Q: How does an antibody grip a site where an acidic helix with exposed valines runs into a proline-rich loop, with few side chains that can form hydrogen bonds? The target is an integrase DNA-binding domain-containing protein from Alphaproteobacteria.

Target sequence: MTKSDTSAGFRAWWDLLSDETKAGIDRRVAWMAFVAGSRHRMYPPKNTYRFRAGRWIVTVTADTVEDARVKAVEKLDQRAEKLGATPPPSGWPLTKIAGSA

Starting antibody Fv: VH: EVQLQESGPSLVKPSQTLSLTCSVTGDSISYHYSSWIRKFPGNKLEYMGYIYPSGKTKYHPSLKSRISITRDTSKNQHYLQLSSVTTEDTATYYCANLAQGYWGEGTLVTVSA VL: DIVLTQSPATLSVTPGDSVSLSCRASQSVNSYLHWYQQKSHESPRLLIKYATESMSGIPSRFSGSGSGTDFTLSINSVETEDFGMYFCQQSNSANATFGGGTKLEIK

This is the structural model for those sequences.
Amino acid sequence: MTKSDTSAGFRAWWDLLSDETKAGIDRRVAWMAFVAGSRHRMYPPKNTYRFRAGRWIVTVTADTVEDARVKAVEKLDQRAEKLGATPPPSGWPLTKIAGSA
Amino acid sequence: EVQLQESGPSLVKPSQTLSLTCSVTGDSISYHYSSWIRKFPGNKLEYMGYIYPSGKTKYHPSLKSRISITRDTSKNQHYLQLSSVTTEDTATYYCANLAQGYWGEGTLVTVSA
Amino acid sequence: DIVLTQSPATLSVTPGDSVSLSCRASQSVNSYLHWYQQKSHESPRLLIKYATESMSGIPSRFSGSGSGTDFTLSINSVETEDFGMYFCQQSNSANATFGGGTKLEIK
Repeated sequence: MTKSDTSAGFRAWWDLLSDETKAGIDRRVAWMAFVAGSRHRMYPPKNTYRFRAGRWIVTVTADTVEDARVKAVEKLDQRAEKLGATPPPSGWPLTKIAGSA
Repeated sequence: EVQLQESGPSLVKPSQTLSLTCSVTGDSISYHYSSWIRKFPGNKLEYMGYIYPSGKTKYHPSLKSRISITRDTSKNQHYLQLSSVTTEDTATYYCANLAQGYWGEGTLVTVSA
Repeated sequence: DIVLTQSPATLSVTPGDSVSLSCRASQSVNSYLHWYQQKSHESPRLLIKYATESMSGIPSRFSGSGSGTDFTLSINSVETEDFGMYFCQQSNSANATFGGGTKLEIK
């Protein structure tokens, strides 16, 4: 990622913040945190993860891929139950879909 | 590292209830598909049932009148109860998390008068 | 229940041979077919899940193939530590079932 791309990313993120929030944040500190790989830490969008499990696709938001897998399993278990089935005894064949966070 | 260990009596009399405990270390069972499997003399494996993260259970239909699988997440243990046993229930009993491939060491239970 | 039929029942080989173990399902299990090794006095060890996915730490000489009803576990260049029982297991239904096993023994 170039400096130009990083600056554009920070400006987009900064401009989404409310005026009340901006008033409480030192912009220089926010920039340093953004550059240091802590982008969106003040208002991090949760990552969106998509998983395939056989014919089913589930989308979850989570801070990490490991938390996302847990949430995906919960959704899949609930979906199976709603359809009158039970979760498979060896778990779901989760594959993270490429391009998801 | 996740470890599973079965415990309980090695000898049970016919008509009694077989009660086994699976003790788990290294991970919380609240996220597990916790299964019981038994291996008969002659090496035949039979899947008995499981308790899954919601706390709900599913049992093999041939056992559903006699089996109970429960758990205590605060002790990180899950349990098997099999009622009205006969000599045909003599087997090595395993607890397992099949989703992650973790198995206990197995415990031989003999049903004999 | 879905019946899994393993063949052969016994396979006698010399270390260094390459072998294939068969598991056939009585109806489609899609790719919900798993392979285990069980040596004497040990618990089952998961080798391959979902027909083809090797578990972490499993030697590369083990591989799985197939889908639907016909599945194969291949061991390329058998080593002395590989002798023991091999089981297939399906999880396509809530009533999981296991195959009868193939005993891999030294010739």

A: It has to accommodate carboxylates, nonpolar rings and exposed backbone side by side. Everything said here about binding comes from computed structures, not measurements. Numbering is sequential along each chain. Binder residues are marked heavy or light, and unmarked residues belong to the target.

Q: What does heavy Y31R/Y52I do? Heavy Y31 in CDR-H1 rests on V70, while heavy Y52 in CDR-H2 lies against P87 and hydrogen-bonds to E81.

A: Predicted affinity increases, and this design becomes the incumbent. Heavy R31 still touches V70, and heavy I52 gives up the E81 bond to pack on D77. A compact branched side chain may fit the helix better, or arginine may suit its negative charge; this pair alone cannot say which.

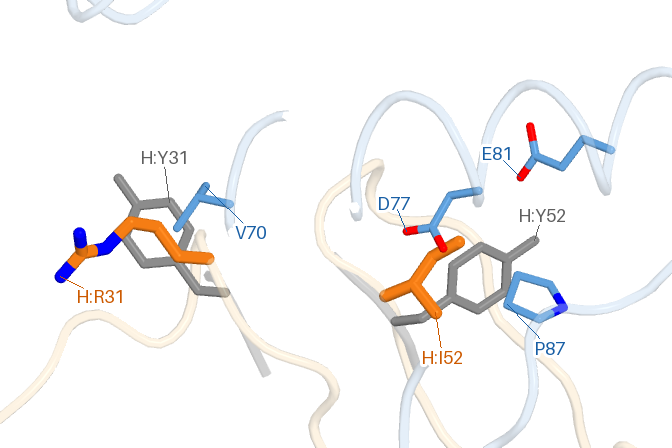
Heavy Y31R/Y52I beside V70, D77, E81 and P87, with old side chains gray, new ones orange and target residues blue. Each close-up shows one of several predicted models, with close polar atoms joined by dashes; a bond that most other predictions lack is treated as absent in the text.

Q: Light Y32 in CDR-L1 sits against P88 and P93. What about light Y32D?

A: Predicted affinity is about level, so the incumbent stays. The aspartate only grazes P88, but light S91 gains a hydrogen bond to S90, which may offset the lost packing.

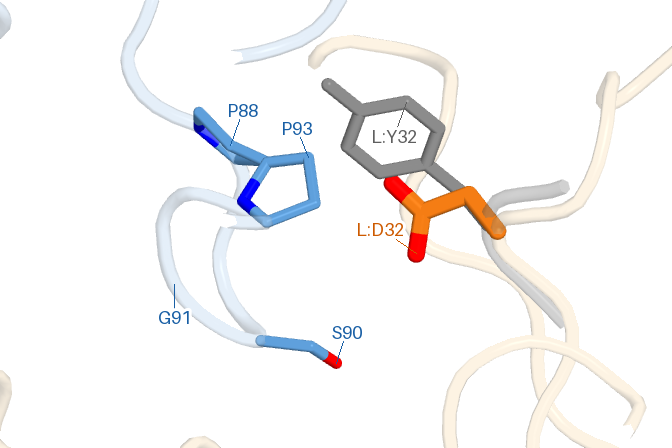
Light Y32D with P88, S90, G91 and P93.

Q: And heavy Y50W with light Y50E? Heavy Y50 in CDR-H2 bonds to the P87 backbone and touches P89. Light Y50 in CDR-L2 bonds to the backbone of S90, G91 and W92 and touches P93.

A: This is expected to be a weaker binder. The tryptophan lies against T86, P87 and P89 and the glutamate against P93, but neither keeps the backbone bonds. Losing them is a plausible cause, though the blame cannot be divided.

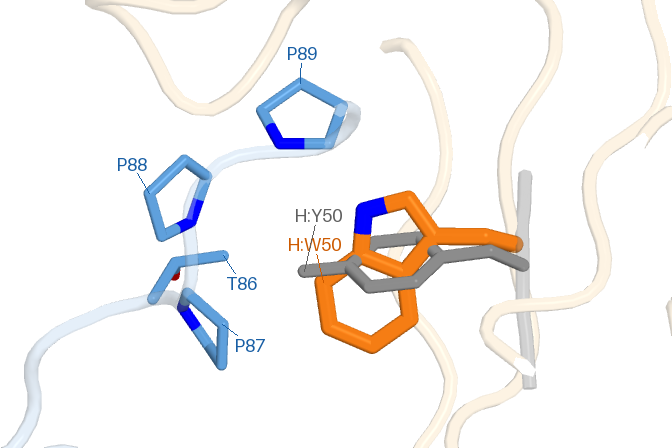
Heavy Y50W with T86, P87, P88 and P89.

Q: Light K49, in the framework, only brushes S90. How does light K49Q fare?

A: Predicted affinity hardly moves. Glutamine is just as peripheral, so the charge here seems to matter little.

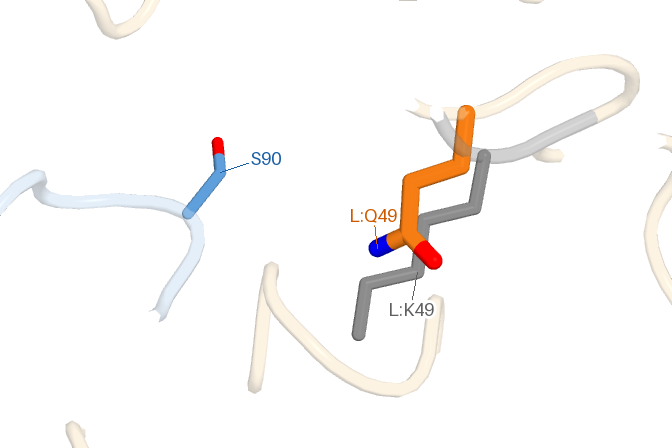
Light K49Q near S90.

Q: What follows from light Y32L/Q89T? The tyrosine covers P88 and P93, and light Q89 in CDR-L3 hydrogen-bonds to S90.

A: Predicted affinity decreases. Leucine keeps only P93, threonine makes no lasting contact, and light Y50 loses its bond to G91. Since light Y32D is tolerated, suspicion falls on threonine being too short to reach S90, but that replacement is not isolated.

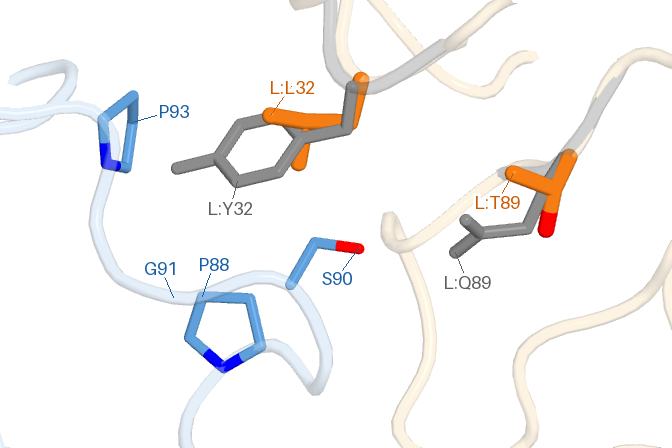
Light Y32L/Q89T with P88, S90, G91 and P93.

Q: Consider heavy Y50N with light A94S. The tyrosine holds the P87 backbone and P89, and the CDR-L3 alanine touches T86.

A: The design is expected to bind about as well as the incumbent, which remains. Serine keeps T86, while asparagine scarcely reaches P89 and drops the backbone bond. That bond therefore looks dispensable here.

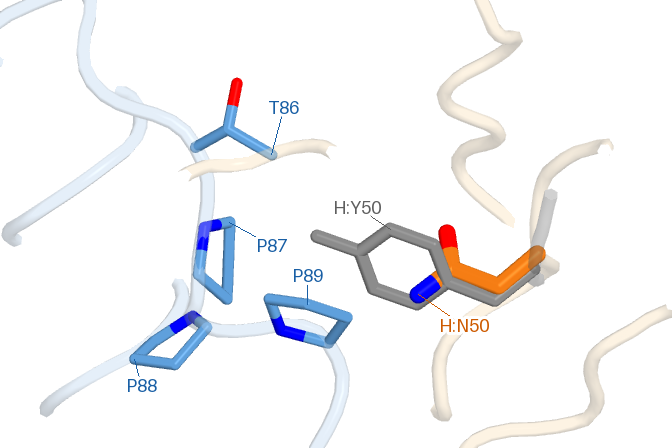
Heavy Y50N with T86, P87, P88 and P89.

Q: Heavy S35 in CDR-H1 just reaches P89, and heavy K58 in CDR-H2 rests on T86. What does heavy S35K/K58R give?

A: Predicted affinity decreases sharply. No reliable bound arrangement emerges, so there are no new contacts to interpret. A long, charged lysine could be hard to bury near P89, although the arginine may contribute.

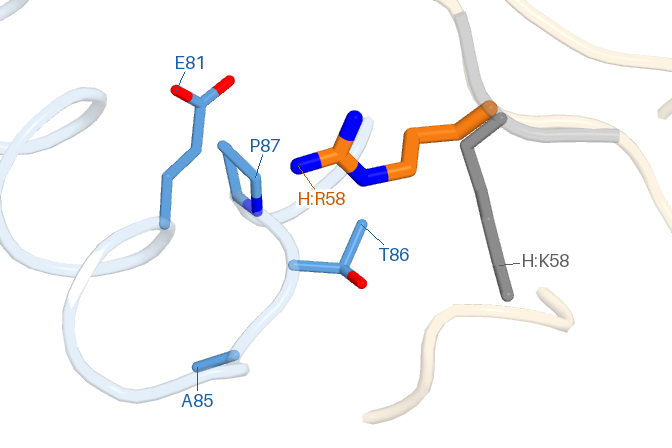
Heavy K58R, laid onto the earlier design's pose, with E81, A85, T86 and P87.

Q: What about light Y32F/S91F? Light Y32 meets P88 and P93, and light S91 in CDR-L3 meets P89 and S90.

A: A much weaker binder is expected. Light F32 retains only P93, light F91 only S90, and light H34 loses touch with S90. A ring in place of the small serine may crowd the loop, but both replacements could play a part.

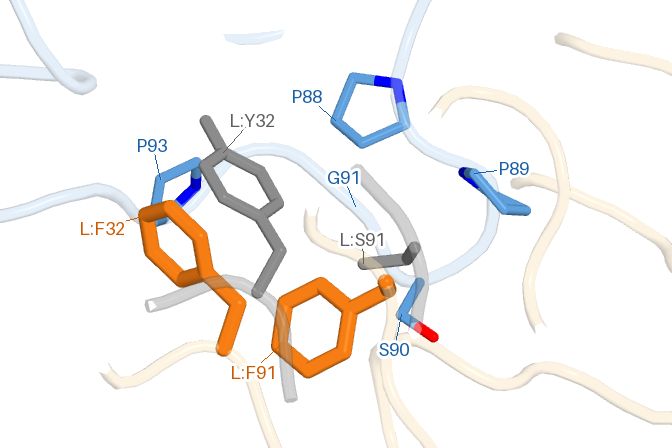
Light Y32F/S91F with P88, P89, S90, G91 and P93.

Q: Heavy R31 lies on V70. What happens on reverting it with heavy R31Y?

A: Predicted affinity is essentially unchanged, and the incumbent keeps its arginine. Tyrosine covers V70 too. This suggests that heavy Y52I accounts for most of the first design's gain.

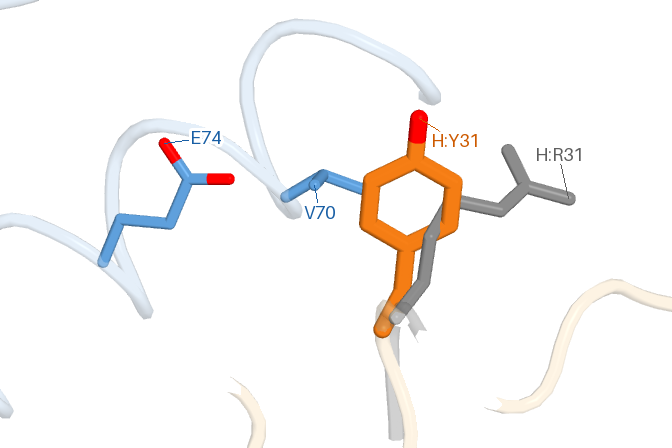
Heavy R31Y with V70 and E74.

Q: And heavy K58I, replacing the lysine against T86?

A: It is expected to be a stronger binder and becomes the incumbent. Isoleucine keeps the T86 contact, while heavy K56 loses its salt bridge to E81. The contacts do not explain the gain, though a nonpolar branch may suit threonine's methyl group.

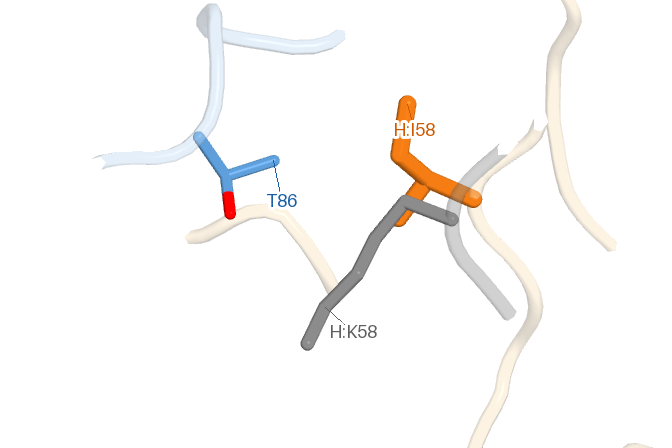
Heavy K58I beside T86.

Q: Light A94 also touches T86. What does light A94S do alone?

A: It leaves predicted affinity much the same and is not kept. Serine makes the same contact, with no evident benefit from its hydroxyl.

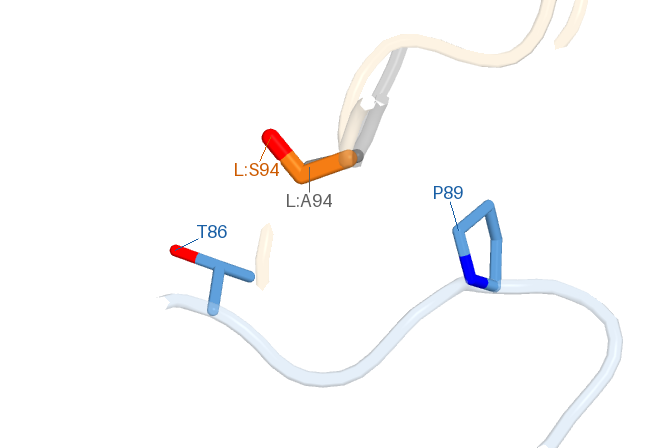
Light A94S with T86 and P89.

Q: Heavy Y33 in CDR-H1 hydrogen-bonds to D77 and W92 and nestles against P87, P89 and G91. How about heavy Y33W?

A: Predicted affinity decreases steeply, and the complex no longer settles into a trustworthy pose. Tyrosine bridges helix and loop, and the larger indole, lacking its hydroxyl, probably cannot do the same.

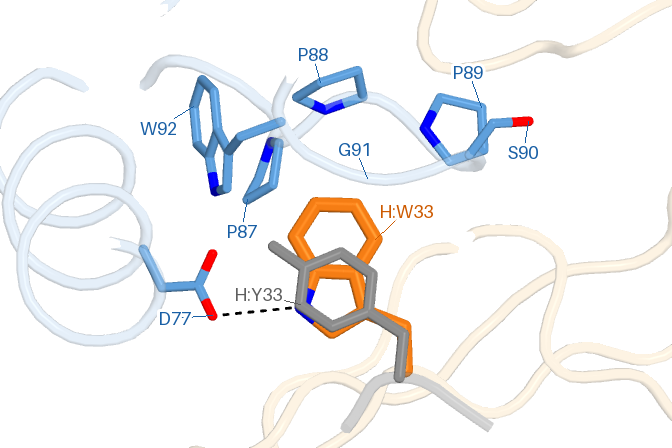
Heavy Y33W with D77 and the loop from P87 to W92.

Q: What comes of heavy S35Y, at the serine that skims P89?

A: The design is expected to be a far weaker binder. Tyrosine packs on P89 and bonds to the backbone of P89 and G91, yet heavy L98 loses S90 and light Y32 loses P88. Its bulk may displace the loop, which would also fit the result with lysine here.

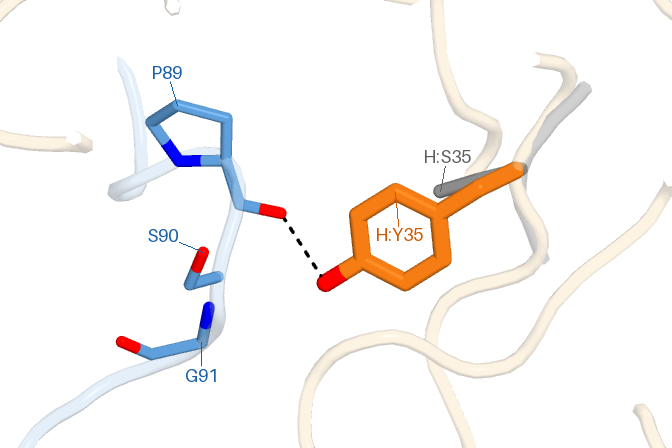
Heavy S35Y with P89, S90 and G91.

Q: Heavy P53 in CDR-H2 has only a glancing contact with D77. What about heavy P53L?

A: Predicted affinity increases, making this the incumbent. Leucine reaches V73 and E74, and heavy I52 picks up P87. The longer side chain probably covers helix surface that proline leaves exposed.

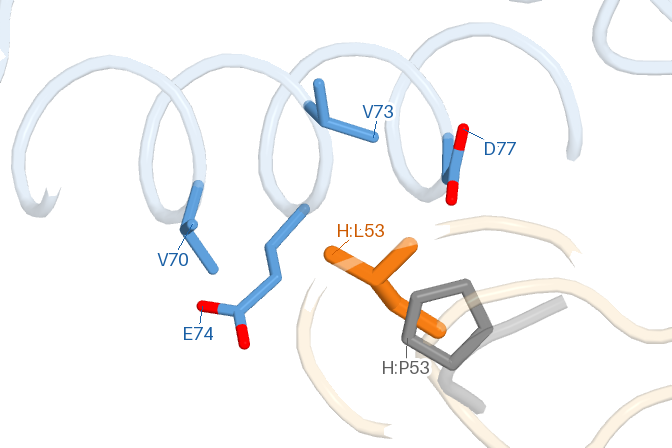
Heavy P53L with V70, V73, E74 and D77.

Q: And light S91N, where the serine touches P89 and S90?

A: No real shift in predicted affinity results, so the incumbent stands. Asparagine keeps both contacts, while heavy L98 gains P89 and light Y32 loses P88. A modest polar side chain apparently fits.

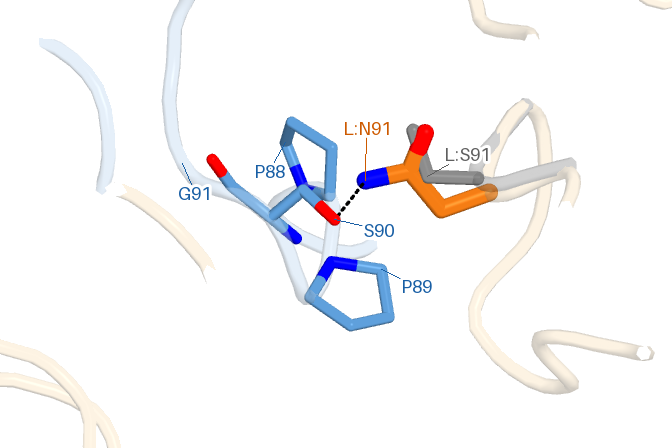
Light S91N with P88, P89, S90 and G91.

Q: Which design is best overall?

A: The one carrying heavy Y31R/Y52I/P53L/K58I, with the light chain unchanged. It is expected to be a much stronger binder than the start, and its confidently modelled interface includes a salt bridge from heavy R31 to D67.

Final sequence: VH: EVQLQESGPSLVKPSQTLSLTCSVTGDSISRHYSSWIRKFPGNKLEYMGYIILSGKTIYHPSLKSRISITRDTSKNQHYLQLSSVTTEDTATYYCANLAQGYWGEGTLVTVSA VL: DIVLTQSPATLSVTPGDSVSLSCRASQSVNSYLHWYQQKSHESPRLLIKYATESMSGIPSRFSGSGSGTDFTLSINSVETEDFGMYFCQQSNSANATFGGGTKLEIK

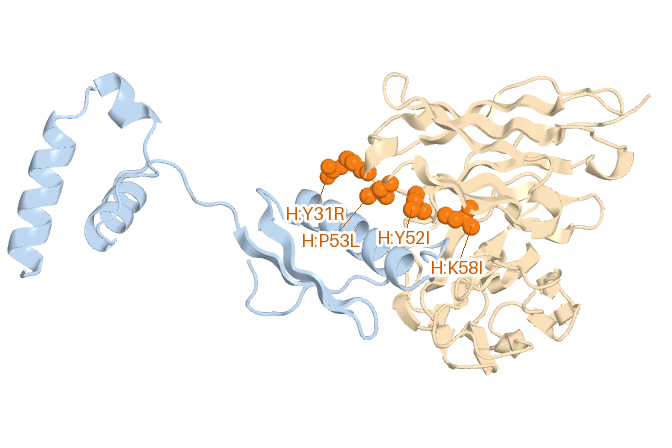
The final complex, with the target pale blue, the binder pale orange and side chains that differ from the start as orange spheres.

Q: What does this target want from a binder?

A: The predictions favor tyrosine at heavy 33, linking D77 to W92, and branched nonpolar side chains in CDR-H2: isoleucine at heavy 52 against D77 and P87, leucine at heavy 53 against V73 and E74, and isoleucine at heavy 58 against T86. Pairing charges with E81 appears unnecessary. They also support keeping light Y50 and light Q89 for their hydrogen bonds to the loop, though that evidence comes from paired replacements.

Heavy 31 and light 32, 49 and 94 tolerate some variation. The thing to avoid is extra bulk around the P89 to G91 stretch: keep heavy 35 small, do not enlarge heavy 33, and prefer serine or asparagine to a ring at light 91.